# Substitutions in a nanobody against NapF

The surface this nanobody covers on NapF, a ferredoxin-type protein from Rhodobacterales, is made mostly of loops, with a few helical residues alongside. It offers a mix of exposed backbone, acidic side chains, cysteines and hydrophobic patches. Every structure and binding effect described here comes from computation, and none has been measured at the bench.

The target, possibly a single domain of the protein: MTQAPLLSASLGRRGFLSRKRHVQRPPWTTEARVRESCTSCGDCIRACPEAILIPGPAGTPGLDFTRGECTFCADCANACGEDVFFDITEMPWTLTAEIGSACLLTQGVSCRACSDFCETEALRFDLRAGPVGAINVDAAACTGCGACVAACPVGTITVSPEEQPAKEPVA

The starting nanobody: QLQLVESGGGLVQAGGSMRLSCAASGSALFVNMGWHRQAPGKQRELVAAIIFGRIDYDDSVKGRFTISRDNTKNTVYLQMNSLKVEDTAVYYCARLELGHKIRLYWGQGTQVTVSS

In silico complex, binder last:
Amino acid sequence: MTQAPLLSASLGRRGFLSRKRHVQRPPWTTEARVRESCTSCGDCIRACPEAILIPGPAGTPGLDFTRGECTFCADCANACGEDVFFDITEMPWTLTAEIGSACLLTQGVSCRACSDFCETEALRFDLRAGPVGAINVDAAACTGCGACVAACPVGTITVSPEEQPAKEPVA
Amino acid sequence: QLQLVESGGGLVQAGGSMRLSCAASGSALFVNMGWHRQAPGKQRELVAAIIFGRIDYDDSVKGRFTISRDNTKNTVYLQMNSLKVEDTAVYYCARLELGHKIRLYWGQGTQVTVSS
């Protein structure tokens, strides 16, 4: 029993420090805040009314848009007793939707599922953009709610940060 | 149970000023808040909103109305100056959820009457 603290520290370092996973984080978080302040308690996961938060690396919170959407209710932030979530009156993230190459429209098949779901009109069907149309993405209108991810019948929509590394100089 | 509580309405002369307040019951902050109004015989319409910290106004109230929030009090305000008779309406505080469907959760409303 006297060795439990040492074993826990060893397991934590060996088990997960070398793993790299693409994990979408909850709104109003940063990797630095998660690394520095998250206790892996799971309160934010249990608080999400859309049930899109999941356990991520080392029990820290991840988000899975295949399960639903973010409504920006801030229940996750309100449930957290640590300094993981920043001020919820700020922009939650820079996520925007990206239409993948498997989109049915690029295969000549009619589809409007994602644009019909998007009431902010960030995804708009453009009939003029080909024989069956195309989806235009207006990044400025996109909240990154992720609803379109599950709406896509072929699963080709992702949400990711707006940053474009090839276009901007590193400061 | 989470509720929105408006206050500050009443009777005011044209040209006057009035401030409406909206407080959330409980401890939770709301991210996206707004004020709507419903004039007699008209549909409910947006007046002002704070959406992820950005402020938008209906054109009919720009320069006369100011929306603001006090995060320490969980309260959103609508300062209404240079009031006109056509501003007469029931004013509703709203919480907005911006998923794939825009959902509005309303307070009970407060009457504003502007007399000439």

Residues are numbered sequentially along each chain, without an antibody numbering scheme. Each step makes substitutions in the parent, the best design so far, and is compared with it.

## Step 1: L29→S + H100→R

In the binder's CDR1, L29 rests against target I88. In CDR3, H100 hydrogen-bonds to target E69 and E119 and lies against F117 and A147. What happens with serine and arginine in their places?

The variant scores below the parent and is set aside. It yields no reliable model of the complex, so contacts cannot tell us which substitution is responsible.

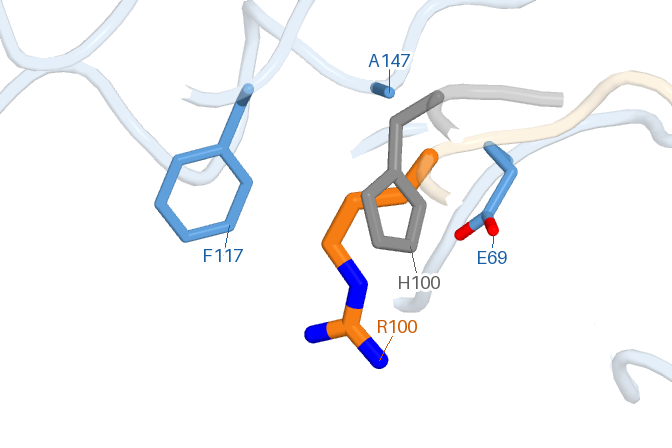
H100→R near target E69, F117 and A147, with the old side chain in gray, the new one in orange and target residues in blue. Here and below, any dashes link polar atoms that lie close in one sampled model; some don't hold up in repeat predictions, and the text doesn't count them.

## Step 2: F52→Q + R95→V

The binder's F52, in CDR2, sits against target F72, M91 and P92, while R95 in CDR3 only grazes target C73. How do glutamine and valine compare?

The calculation strongly disfavors the pair, and the parent stays. The variant cannot be placed with confidence. Trading an aromatic ring for a polar amide on a hydrophobic patch is a plausible cost, though losing the arginine may also matter.

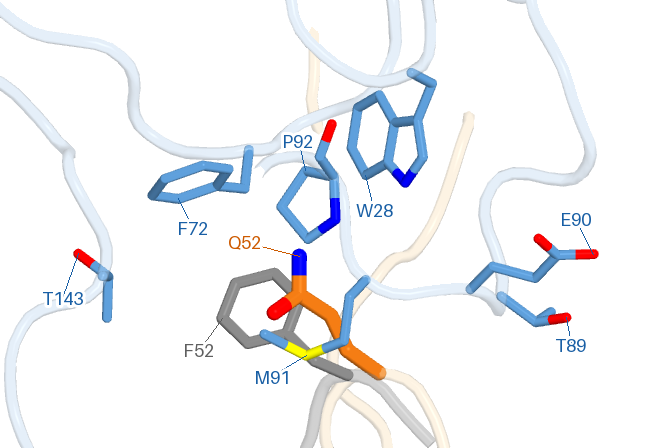
F52→Q, overlaid on the parent's pose, with target F72, M91 and P92 among its neighbors.

## Step 3: E97→M + H100→W

CDR3 residue E97 lies against target T71, and H100 reaches target E69, F117, E119 and A147. What do methionine and tryptophan do here?

Together they are predicted to be neutral, and neither is kept. M97 touches target P49, T71 and C73. W100 keeps a backbone hydrogen bond to target E69 and leans on D116 and F117. Binder R103 gains a salt bridge to target E50, but CDR3 loses its contacts with target E119, so gains and losses may cancel.

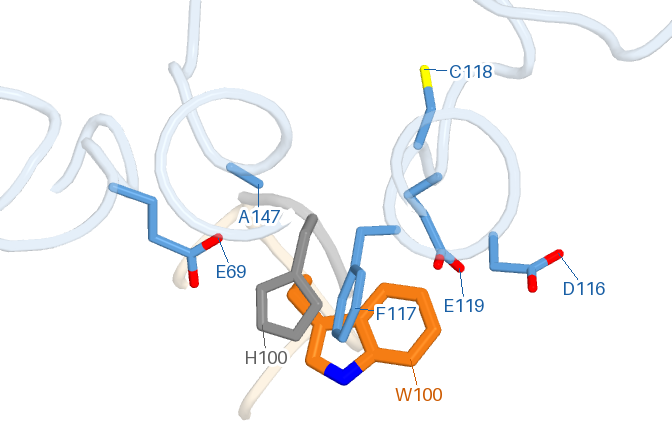
H100→W beside target E69, D116, F117 and E119.

## Step 4: E97→L

What if the binder's E97, still resting on target T71, becomes leucine with no other change?

The result is a far better predicted binder and becomes the parent. L97 settles against target C73, while binder I102 loses a backbone hydrogen bond to target E119. A nonpolar side chain probably suits this spot because it avoids the cost of stripping water from a carboxylate on an already acidic surface.

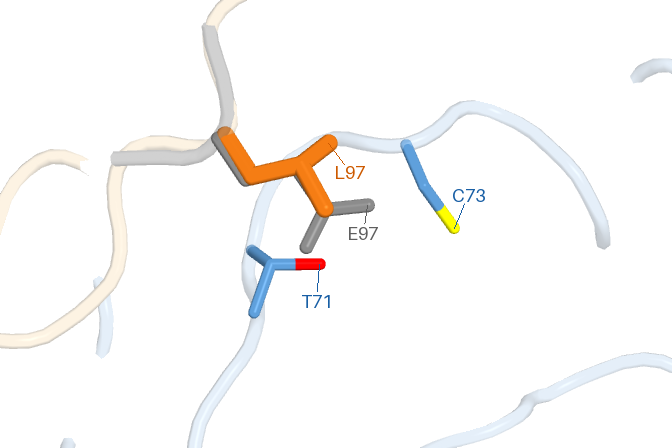
E97→L beside target T71 and C73.

## Step 5: N32→M

N32 in CDR1 makes only glancing contact with target F72. How does the longer, nonpolar methionine fare?

It is predicted to be deleterious, so asparagine stays. M32 does press against target F72, and binder I102 regains its hydrogen bond to target E119. These added contacts do not explain the result.

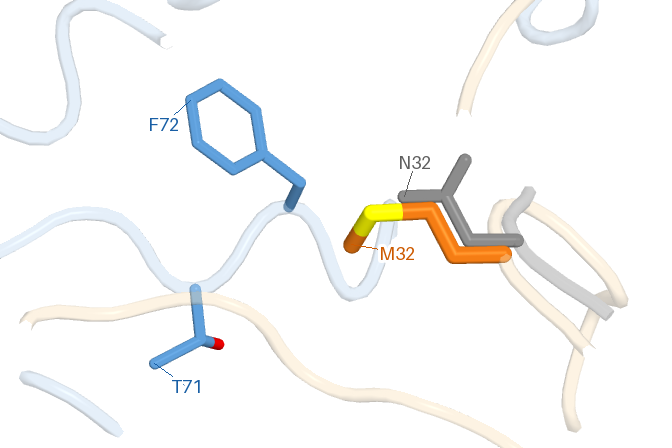
N32→M beside target T71 and F72.

## Step 6: V31→L + G53→N

In CDR1, V31 nestles against target W28 and I88, and in CDR2, G53 just brushes target T89. What comes of enlarging both?

This design scores below the parent and is dropped. L31 touches the same target residues as valine, and N53 makes a backbone-to-backbone hydrogen bond with target T89. Leucine may crowd its site, or the loop may accommodate asparagine poorly, but the pair leaves this unresolved.

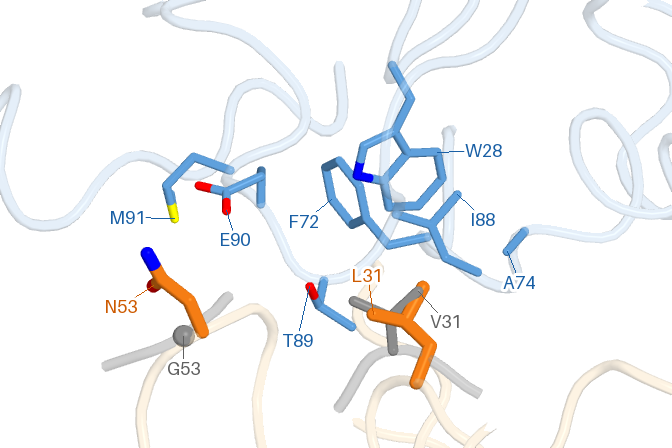
V31→L + G53→N with nearby target residues, including W28, I88 and T89.

## Step 7: H100→R

The binder's H100 hydrogen-bonds to target E69 through both its side chain and its backbone. What does arginine do as the only substitution?

The calculation disfavors it, and histidine remains. R100 preserves the backbone bonds to target E69 and E119 and the contact with F117 and A147. However, the side-chain bond to E69 disappears, and binder framework residue R69 leaves target T89. Histidine's shape and hydrogen-bond geometry seem to matter more here than a full positive charge.

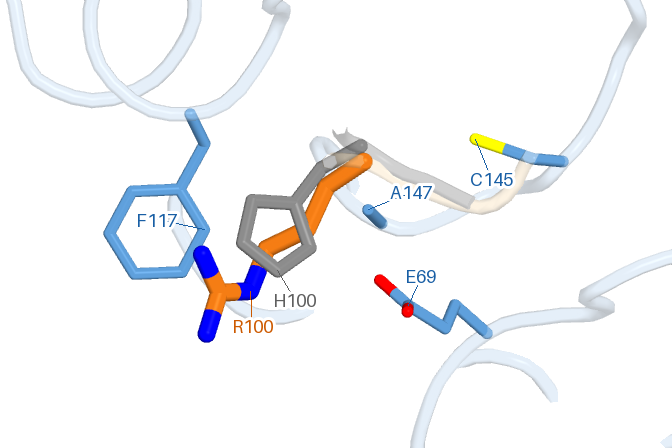
H100→R among target E69, F117, C145 and A147.

## Step 8: V31→A + G53→R

The binder's V31 touches target W28 and I88, and G53 scarcely reaches target T89. How does shrinking the first to alanine and extending the second to arginine work out?

The pair is predicted to be beneficial, and both substitutions pass into the new parent. A31 touches target W28 but no longer I88, R53 forms a salt bridge with target E90, and binder F52 now reaches W28 too. The smaller residue may let the ring settle closer, although either substitution could account for the gain.

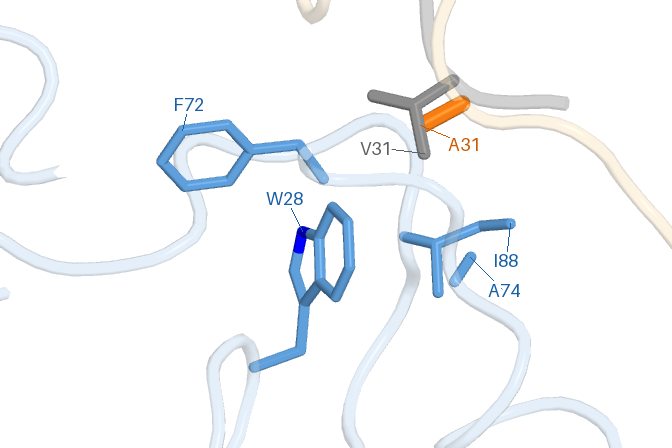
V31→A among target W28, F72, A74 and I88.

## Step 9: A31→G + G99→K

Binder A31 rests on target W28, while G99 in CDR3 skims target E69, C70, T71, T120 and C145. What follows from removing one side chain and adding another?

The variant scores far below the parent and is discarded, with no dependable bound structure. A glycine so close to the target probably leaves little room for lysine. Glycine at 31 could also loosen CDR1.

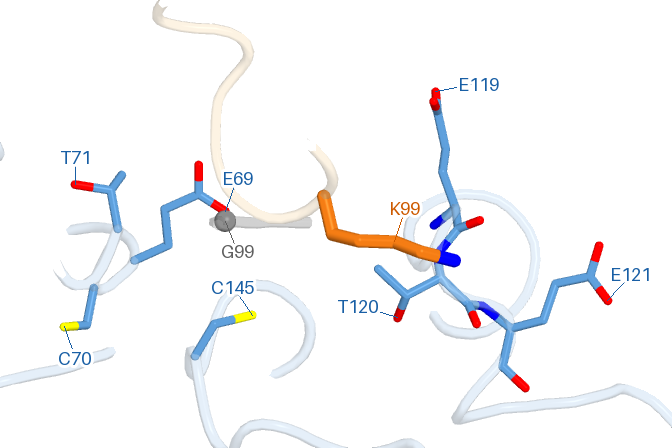
G99→K, overlaid on the parent's pose, near target E69, C70, T71, T120 and C145.

## Step 10: L29→Y + R95→Q

In this parent, L29 touches target I88, and its backbone hydrogen-bonds to target N78. Binder R95 now bonds to the backbone of target C73 and forms a salt bridge with D75. How do tyrosine and glutamine perform?

They give a poorer predicted binder, leaving the parent unchanged. Y29 keeps leucine's contacts and adds target T89. Q95 still bonds to C73 but has no charge to offer D75. The missing salt bridge is a likely cause, though tyrosine's bulk may contribute.

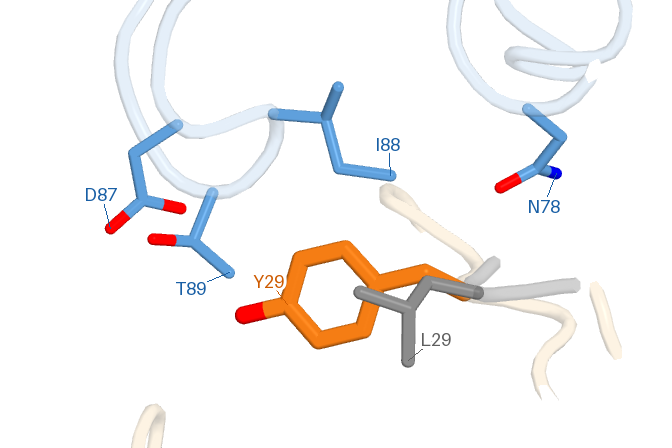
L29→Y beside target N78, D87, I88 and T89.

## Step 11: R53→G + R103→Y

The binder's R53 pairs with target E90, whereas R103 in CDR3 has only faint contact with target E50, E69 and T71. What happens when both arginines are replaced?

The calculation favors the change, and this design takes over as parent. G53 makes a backbone hydrogen bond with the backbone of target T89, and Y103 hydrogen-bonds to target E69. The E90 salt bridge appears dispensable, which hints that alanine contributed in step 8, though neither step isolates a substitution.

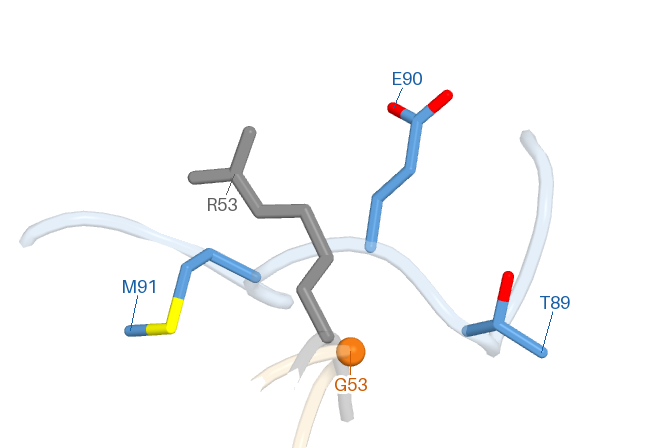
R53→G beside target T89, E90 and M91.

## Step 12: A31→Y + H100→R

Binder A31 lies against target W28, and H100 retains its network with target E69, F117, E119 and A147. What is the effect of tyrosine and arginine together?

They are predicted to be strongly deleterious and are not kept. No trustworthy pose emerges. Arginine was already disfavored alone in step 7, and tyrosine may add crowding, as suspected for leucine in step 6.

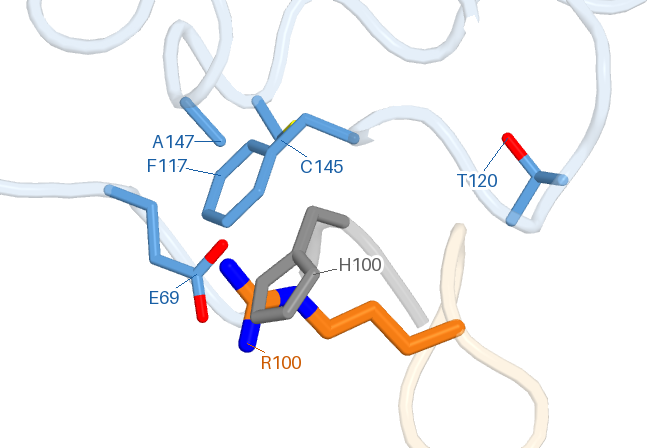
H100→R, overlaid on the parent's pose, near target E69, F117 and A147.

## Step 13: L98→Q + K101→Y

In CDR3, L98 pairs its backbone with that of target T71, and K101 lies along target E119. How does the loop respond to glutamine and tyrosine?

The variant is a much poorer predicted binder, so the parent stands. Q98 keeps the backbone pairing, touches target F72 and C145, and hydrogen-bonds to T143. Y101 stays on target E119, which gains a bond from binder G99. Yet binder H100 loses its hydrogen bonds to target E69, and binder A28 slips off target N78. The new contacts may come at the price of shifting the loop away from more valuable ones.

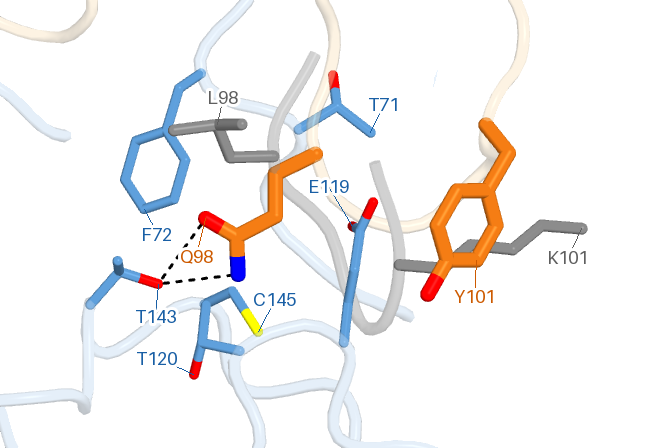
L98→Q + K101→Y with target T71, F72, E119, T143 and C145.

## Step 14: F30→E + K101→H

F30 in CDR1 hardly meets target I88, and binder K101 flanks target E119. What do glutamate and histidine bring?

The pair scores far below the parent and is left behind, its binding geometry uncertain. Both substitutions make the binder more negative against an acidic site, and F30 may also support the shape of its own loop.

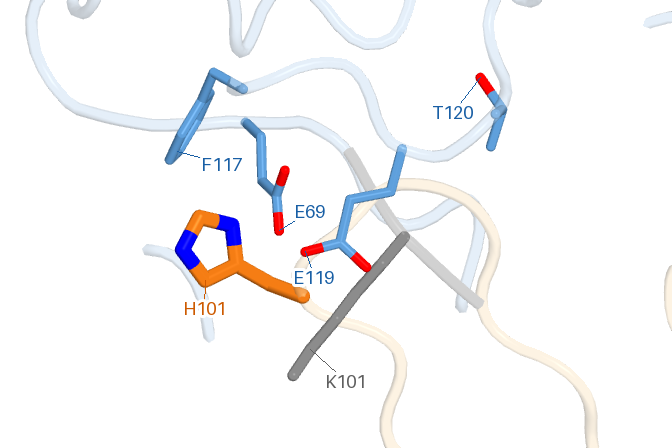
K101→H, overlaid on the parent's pose, near target E69, F117, E119 and T120.

## Step 15: L29→S

The binder's L29 contacts target I88 with its side chain and target N78 with its backbone. What does serine do on its own?

It scores about level with the parent, which is retained. S29 keeps the backbone bond but loses I88, and binder A28 no longer touches target N78. Those contacts appear to be worth little. This points to H100→R as the main liability in step 1, although the parents differ.

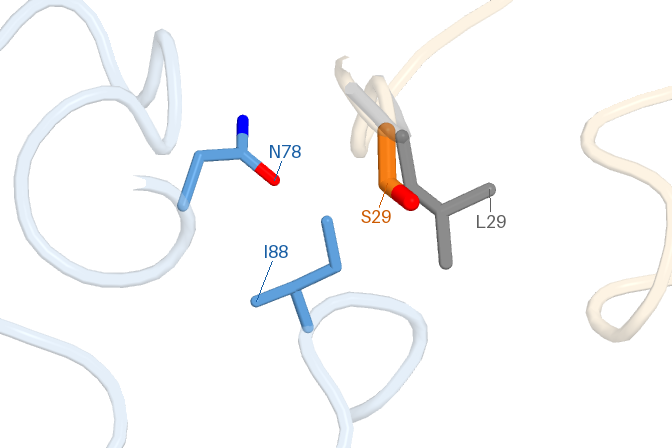
L29→S beside target N78 and I88.

## The resulting design

The best design is the one from step 11: QLQLVESGGGLVQAGGSMRLSCAASGSALFANMGWHRQAPGKQRELVAAIIFGRIDYDDSVKGRFTISRDNTKNTVYLQMNSLKVEDTAVYYCARLLLGHKIYLYWGQGTQVTVSS

It carries V31→A + E97→L + R103→Y, with position 53 back at glycine. It is a far better predicted binder than the start, and its interface is modelled with confidence.

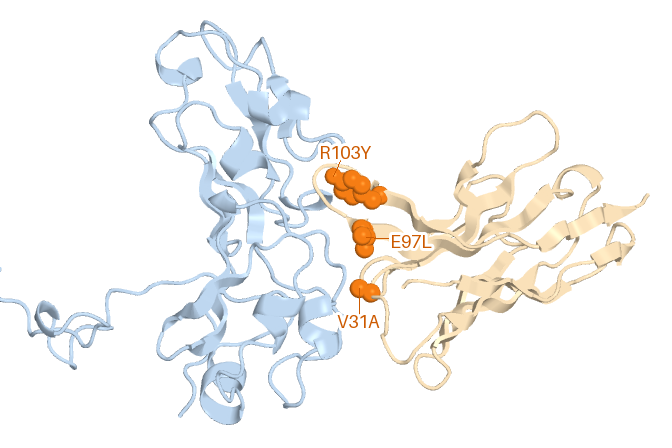
The whole final complex, with the target in pale blue, the binder in pale orange and the side chains that differ from the start as orange spheres.

## What NapF wants from a binder

The predictions favor a CDR3 that follows the target loop from E69 to D75. The clearest preference is for nonpolar leucine over glutamate at binder position 97, against target T71 and C73. Histidine is preferred to arginine at 100, where it links target E69 with F117, E119 and A147. Around these, the favored binder has R95 paired with target D75, the L98 backbone bonded to target T71, K101 along target E119 and Y103 bonded to target E69.

On the target's hydrophobic patch of W28, F72, M91 and P92, the predictions favor an aromatic F52 and a small alanine at binder position 31. Position 29 tolerates serine, and 53 needs no side chain.

The calculations discourage methionine at 32 and, on evidence from paired substitutions only, bulk at 31 or 99, glutamine at 52 or 98, an acid at 30, and loss of positive charge at 95 or 101. Extra contacts alone are a poor guide, especially when they displace the modelled hydrogen bonds to target E69.